The target is heat shock protein 15 from Magnetospirillum.

Target sequence: MPDGAMRIDQWLWFARLCKSRGLAQTLIGQGLVRLNRQAVAKAGTPLRPGDEVALPQGRQQLRLKVLALAGRRGPAAEAAGLYLLLDRLPRDDDV

Starting binder sequence: MRRLLRVAREAFEEYKRALRGHLSEEYLASMREDAEAIVEEARREGSAREAERFVVDNLREMAQDYVGPADPEGLRLVEEVYRRLLRRVQ

Predicted complex (target, then binder):
Amino acid sequence: MPDGAMRIDQWLWFARLCKSRGLAQTLIGQGLVRLNRQAVAKAGTPLRPGDEVALPQGRQQLRLKVLALAGRRGPAAEAAGLYLLLDRLPRDDDV
Amino acid sequence: MRRLLRVAREAFEEYKRALRGHLSEEYLASMREDAEAIVEEARREGSAREAERFVVDNLREMAQDYVGPADPEGLRLVEEVYRRLLRRVQ
């Protein structure tokens, strides 16, 4: 993985935006995760600070800005520092 | 599944004991939450043996993720715990 980047599936797991690595990979495989407004096709797609990520969470669509990468998974307060939540909108008929 | 819960509890306590000098209590508490989720996922396995192996394998990966790459001694301890736990479910 290039310097200054990490896999988007791992970042979602470290940021506690997904409950497991497997869920992150599943959402990406279903085309439900966006990176800079484009659907992500591969779980190992590089992610960098400053990128925008959109993903479903429950009945909502989250849009967020990546503030930092992580070398490990940590507690909720540490994970919340990895991103800035930009929007939380209800999903219409998206799943 | 009484045995699955016992395996998971014992496994987590071994990681907690081994990693106390490497992870703060806050990190260990967060790791416990993830361990509970792993047990819930394991219920999808087809047999008790497969579910126990799933827990052992996934707790290792979780512990590695909490320790991180900058602490090779912590990672060595994770591997030592994993080897002991794996023998118990084989």

All structures and binding outcomes described here are computed predictions rather than experimental measurements.

## Candidate 1

There is reason to expect that V to F at position 7, with P to S at position 69, strengthens binding. Binder position 7, in helix 1, has no lasting target contact with either side chain, and loop position 69 only grazes target G71 before and after. The contacts do not explain the gain. Both mutations are carried into the new incumbent, the best design so far.

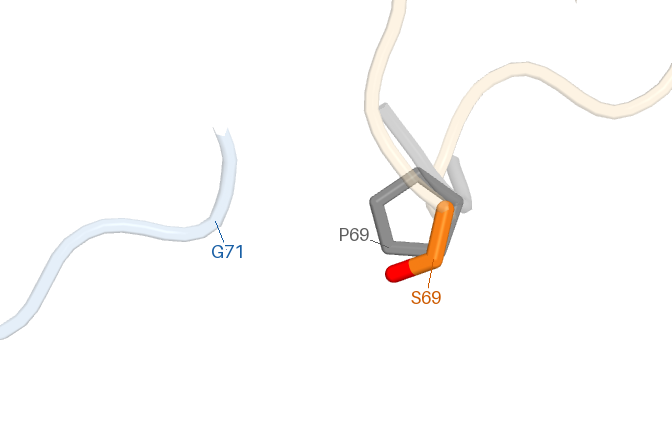
P to S at position 69 near target G71, with the old side chain gray, the new one orange and the target blue. Throughout, dashed lines are the polar contacts of just the one model drawn; the text counts only contacts that most of the models share.

## Candidate 2

With S to T at position 30, D to P at position 65 and S to D at position 69, the modelled complex seems far more loosely bound. In the incumbent, binder S30 (helix 2) brushes target R16 and P75. Binder D65 (helix 3) hydrogen-bonds to target W13, rests against F14, forms a salt bridge with R21 and shares a backbone hydrogen bond with R73. The candidate cannot be placed reliably. Proline lacks both a carboxylate and a backbone NH, making it the likeliest cause, though it is not tested alone.

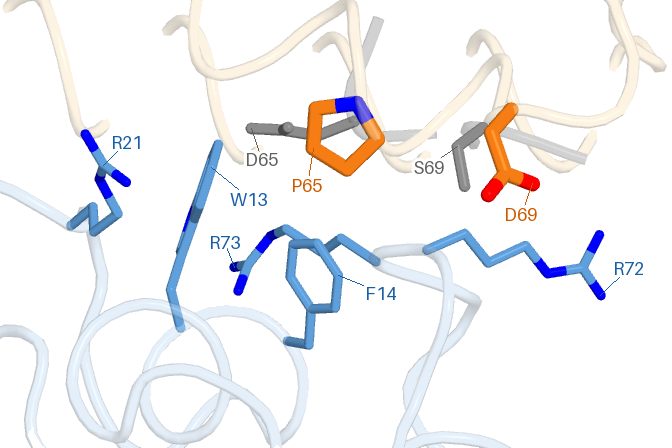
D to P at position 65 and S to D at position 69, with target W13, F14, R21, R72 and R73.

## Candidate 3

The variant with L to W at position 28, set against the incumbent, is a weaker predicted binder. Neither side chain at this helix 2 position keeps in contact with the target, so the contacts leave the loss unexplained.

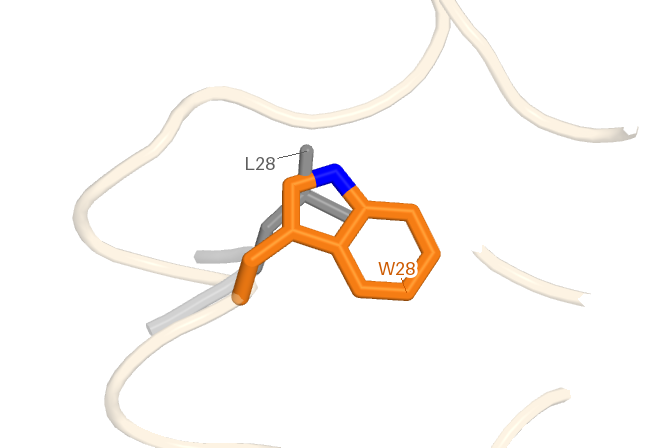
L to W at position 28, with no target residue near enough to draw.

## Candidate 4

When Y to W at position 66 is introduced, the predicted complex is much weaker. Binder Y66, in helix 3, hydrogen-bonds to target R16 and R73 and lies against R73 and G74. With tryptophan, no dependable binding mode emerges. The indole is larger and lacks the hydroxyl, so it probably cannot reproduce the fit of tyrosine against this loop.

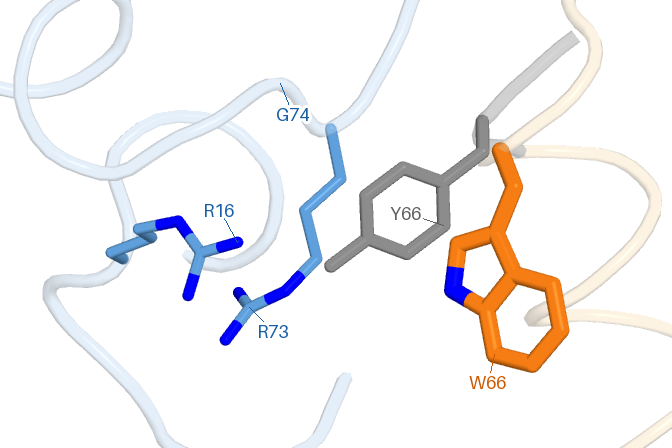
Y to W at position 66, with target R16, R73 and G74.

## Candidate 5

The computed effect of E to Q at position 26, D to F at position 34 and D to E at position 65 is strongly unfavorable for binding. In helix 2 of the incumbent, E26 rests on target P75 and D34 forms a salt bridge with target R73. The candidate's placement is uncertain. Phenylalanine cannot pair with an arginine's charge, and glutamate may overshoot the partners of D65, but these effects cannot be separated.

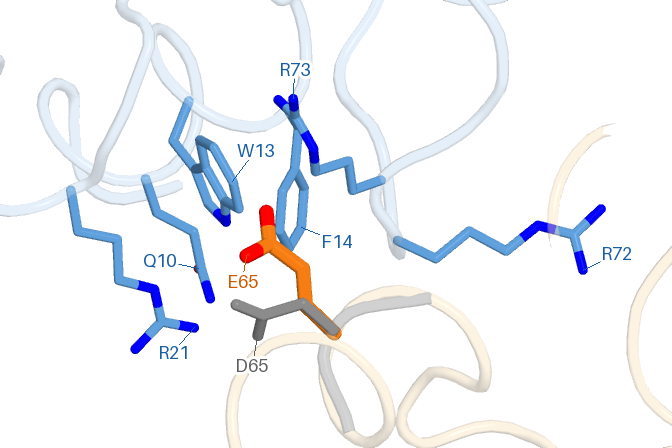
D to E at position 65, overlaid on the incumbent's pose, with target W13, F14, R21 and R73 among the residues drawn.

## Candidate 6

Applied to this binder, E to Q at position 26 with D to G at position 34 is predicted to be highly detrimental, and no reliable complex results. Glutamine could plausibly still cover target P75, whereas glycine removes the salt bridge to target R73 and tends to destabilize helices. Position 34 is therefore the stronger suspect.

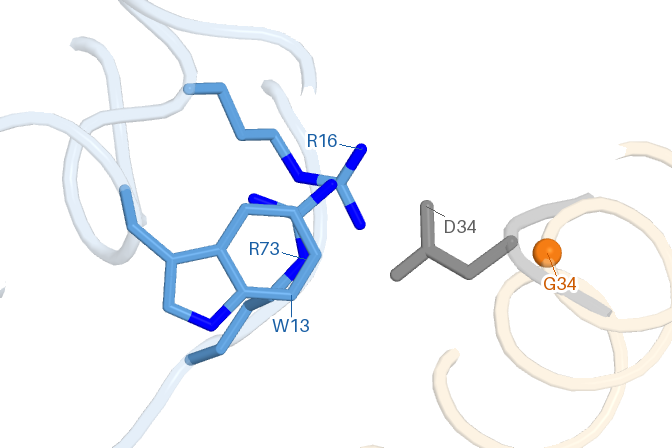
D to G at position 34, overlaid on the incumbent's pose, with target W13, R16 and R73.

## Candidate 7

There is reason to expect that E to A at position 26, with D to E at position 65, makes binding much weaker. The binder's position on the target becomes uncertain. Alanine offers less surface to target P75, while glutamate keeps the charge but may carry it out of register with target W13 and R21. Either could account for the loss.

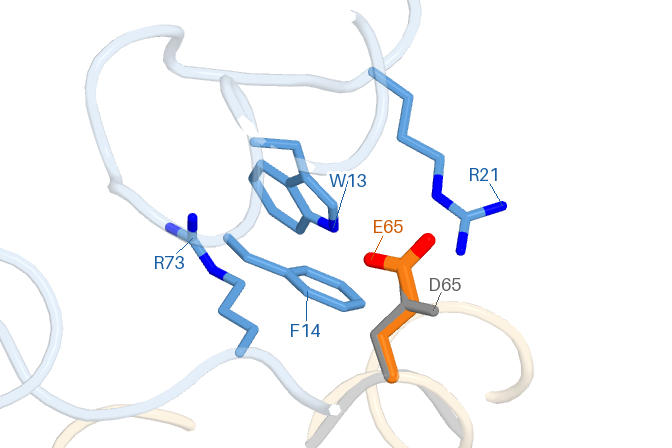
D to E at position 65, overlaid on the incumbent's pose, with target W13, F14, R21 and R73.

## Candidate 8

With Y to F at position 66, the modelled complex seems far more loosely bound. The ring still lies against target R73, but the hydrogen bonds to R16 and R73 and the contact with G74 disappear. Only the hydroxyl has been removed, which suggests that it anchors the ring and that aromatic character alone is insufficient.

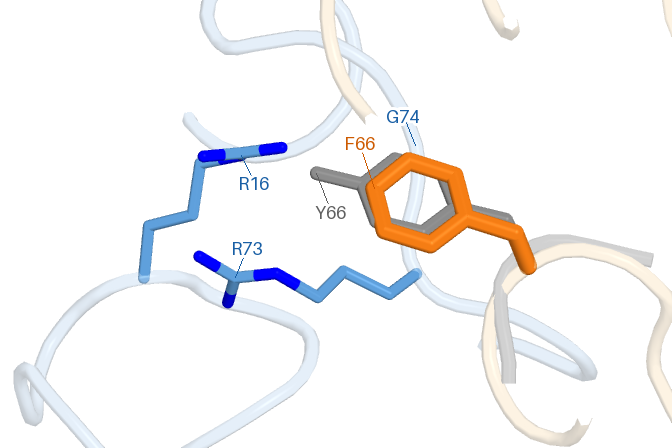
Y to F at position 66, with target R16, R73 and G74.

## Candidate 9

The variant with S to F at position 30 and S to R at position 69 is a much weaker predicted binder than the incumbent. Both serines touch the target only lightly, and their replacements yield no trustworthy pose. Phenylalanine may crowd target R16 and P75, and arginine adds positive charge near an arginine-rich target loop.

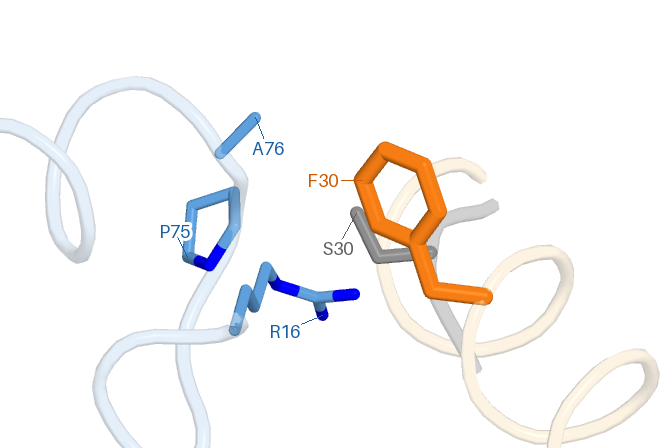
S to F at position 30, with target R16, P75 and A76.

## Candidate 10

When E to D at position 79 is introduced, the predicted complex is tighter. This helix 4 position makes no persistent target contact with either acid, so the contacts offer no explanation. The mutation joins the incumbent.

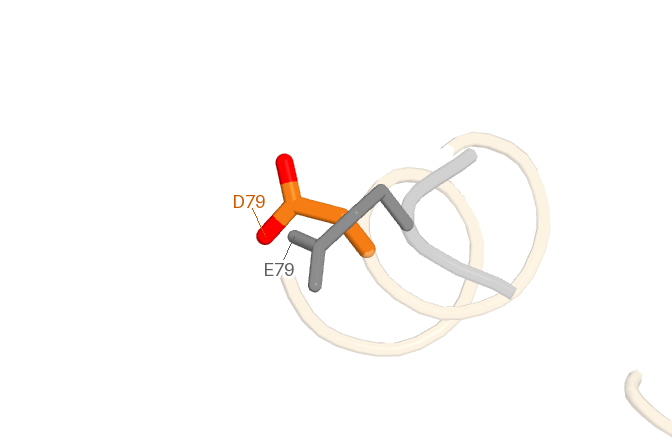
E to D at position 79, with no target residue near enough to draw.

## Candidate 11

The computed effect of E to F at position 26 with Y to A at position 66 is strongly unfavorable, leaving the binding mode unresolved. Alanine removes both the ring that lies on target R73 and G74 and the hydrogen-bonding hydroxyl. Given candidate 8, that probably suffices, so little is learned about phenylalanine beside target P75.

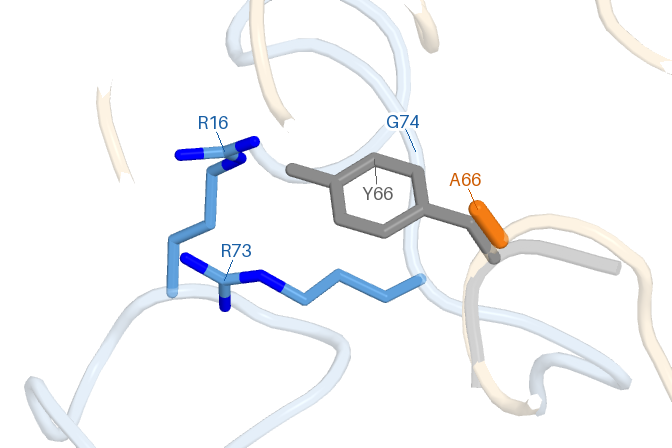
Y to A at position 66, overlaid on the incumbent's pose, with target R16, R73 and G74.

## Candidate 12

Together, Y to F at position 27, D to E at position 34 and D to E at position 65 are predicted to be highly detrimental to binding. Binder Y27, in helix 2, hydrogen-bonds to target R72 and E78 and lies along R72, G74 and P75. In this incumbent, D34 touches target W13 as well as pairing with R73. Although every charge is conserved, the candidate cannot be placed reliably, which suggests that precise geometry matters at one or more of these sites.

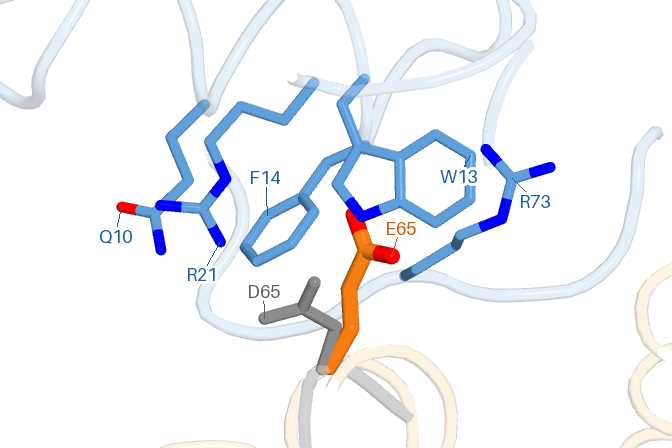
D to E at position 65, overlaid on the incumbent's pose, with target Q10, W13, F14, R21 and R73.

## Candidate 13

There is reason to expect that D to R at position 34, E to Y at position 61 and Y to E at position 66 greatly weaken binding. No dependable pose is found. Arginine puts a like charge opposite target R73, glutamate removes the ring at position 66, and tyrosine replaces a helix 3 acid that grazes target R21. Any of these could contribute.

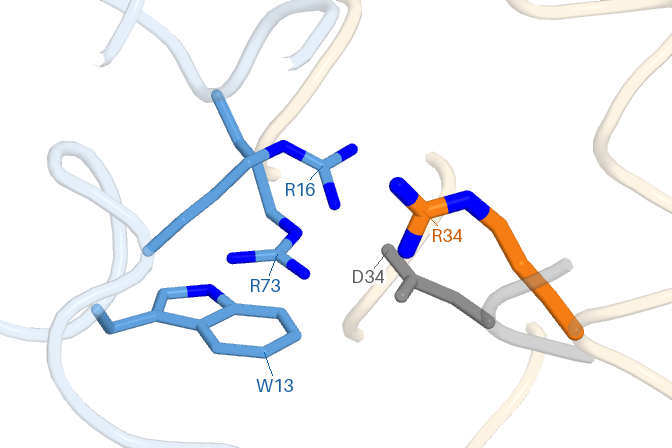
D to R at position 34, overlaid on the incumbent's pose, with target W13, R16 and R73.

## Candidate 14

With R to E at position 83, the modelled complex seems about as tightly bound. Neither residue at this helix 4 position engages the target steadily, which may be why reversing the charge matters little. The mutation is not kept.

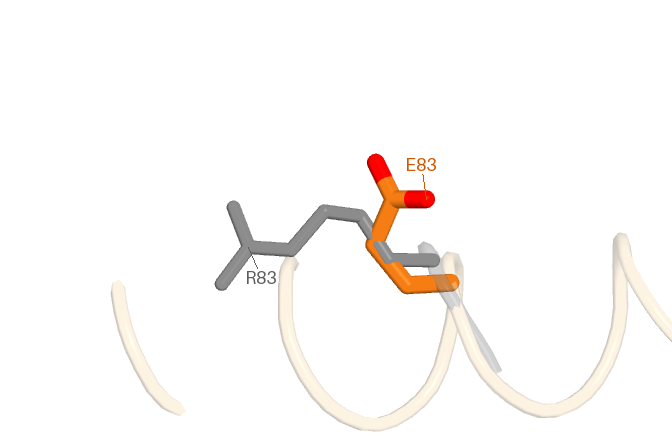
R to E at position 83, with no target residue near enough to draw.

## Candidate 15

The variant with Y to F at position 27 is a much weaker predicted binder than the incumbent, and its placement is uncertain. Phenylalanine retains a ring that could cover target G74 and P75, but lacks the hydroxyl that likely supports the hydrogen bonding to R72 and E78. This mutation alone could account for the outcome of candidate 12.

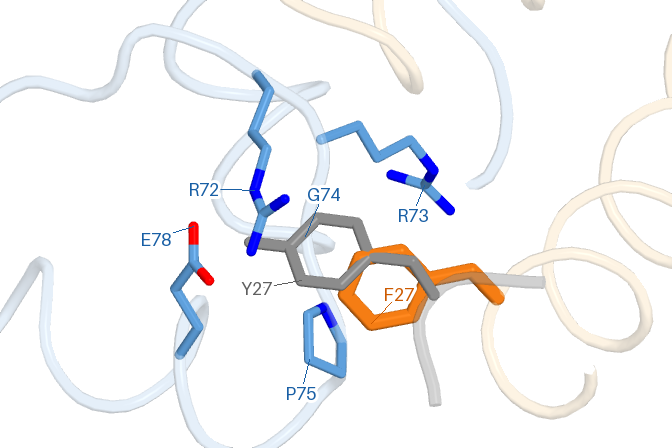
Y to F at position 27, with target R72, R73, G74, P75 and E78.

## Candidate 16

When E to R at position 26 and Y to F at position 27 are introduced, the predicted complex is much weaker, again without a reliable pose. Arginine in place of the glutamate on target P75 evidently does not compensate for the missing hydroxyl, and its own effect remains unknown.

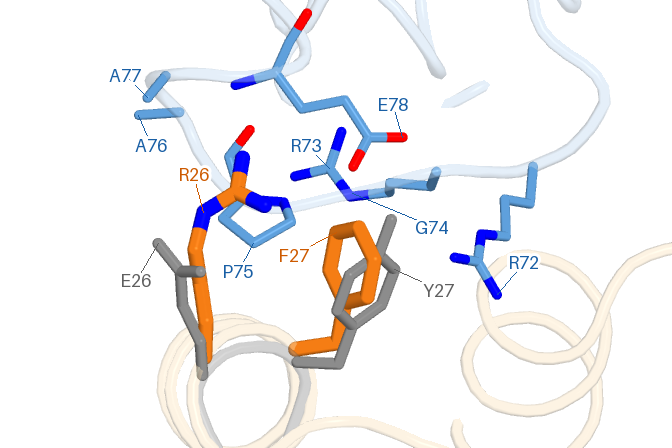
Y to F at position 27 and E to R at position 26, overlaid on the incumbent's pose, with target R72 through E78.

## Candidate 17

The computed effect of L to W at position 28, R to G at position 44 and M to L at position 62 is favorable for binding. Positions 28 and 44, in helix 2, have no steady target contact before or after. In helix 3, M62 also has none, whereas L62 settles against target W13. A branched hydrophobic side chain suits an indole surface, and the mutation at position 28 was unfavorable alone, so leucine is a plausible but unproven source of the gain. All three are carried forward.

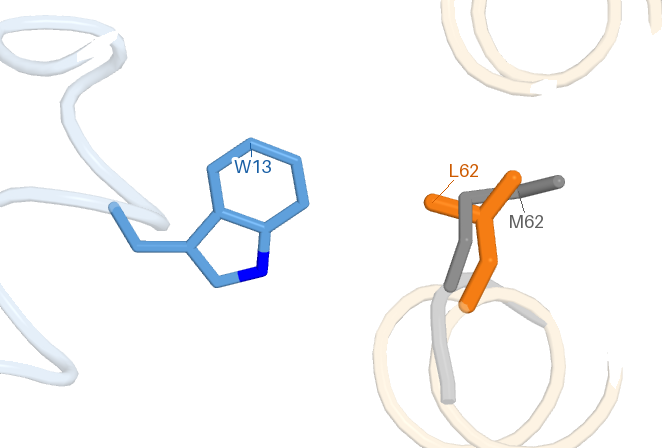
M to L at position 62, with target W13.

## Candidate 18

Applied to this binder, V to Q at position 67 is predicted to be detrimental to binding. Both side chains at this helix 3 position only skim target R72, so the contacts do not explain the loss. The incumbent stands.

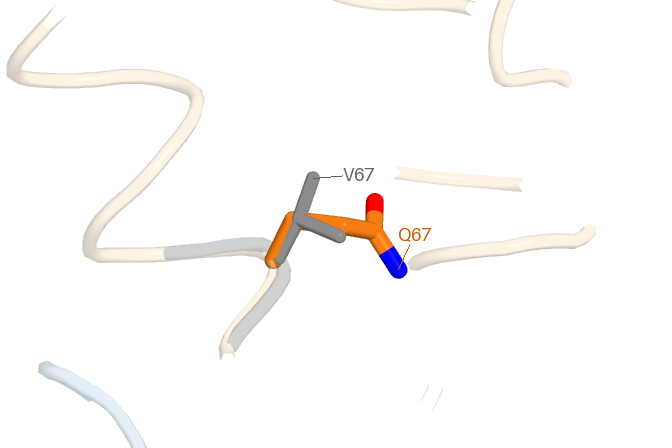
V to Q at position 67, with no target residue near enough to draw.

## Final design

Candidate 17 is the best design overall, combining its own mutations with those of candidates 1 and 10. It is predicted to bind far better than the starting design, with a confidently modelled interface.

Final binder sequence: MRRLLRFAREAFEEYKRALRGHLSEEYWASMREDAEAIVEEARGEGSAREAERFVVDNLRELAQDYVGSADPEGLRLVDEVYRRLLRRVQ

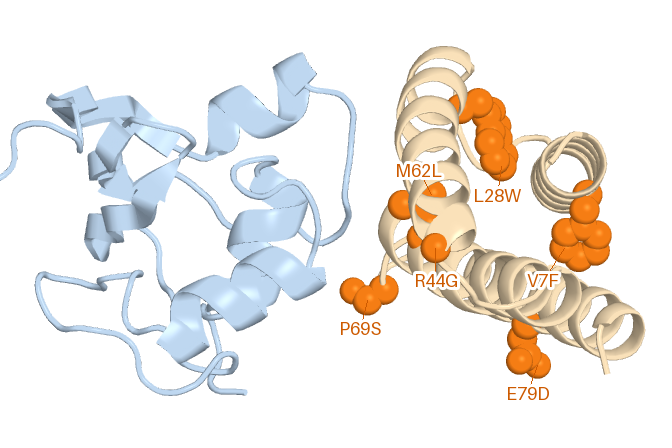
The final complex, with the target pale blue, the binder pale orange and side chains that differ from the start as orange spheres.

The predictions favor a binder that holds the target loop from G71 to P75, and the nearby W13, F14, R16 and R21, with tyrosines and short acids. The clearest preferences are for binder Y27, hydrogen-bonded to target R72 and E78, and binder Y66, hydrogen-bonded to target R16. Both lie against the loop, and both appear to need their hydroxyls.

Aspartate is favored at binder position 34, which in the final design forms salt bridges with target R16 and R73, and at position 65, which engages target W13, F14, R21 and the R73 backbone. Neither is mutated alone, so this evidence is less direct. The same caution applies to binder E26 on target P75, binder L62 on target W13, and binder S69, which in the final design makes a backbone hydrogen bond with target G71.

The predictions argue against replacing either tyrosine, even with another aromatic residue. More tentatively, they disfavor lengthening, neutralizing or reversing the aspartates, and placing bulky or positive side chains beside the target's arginines.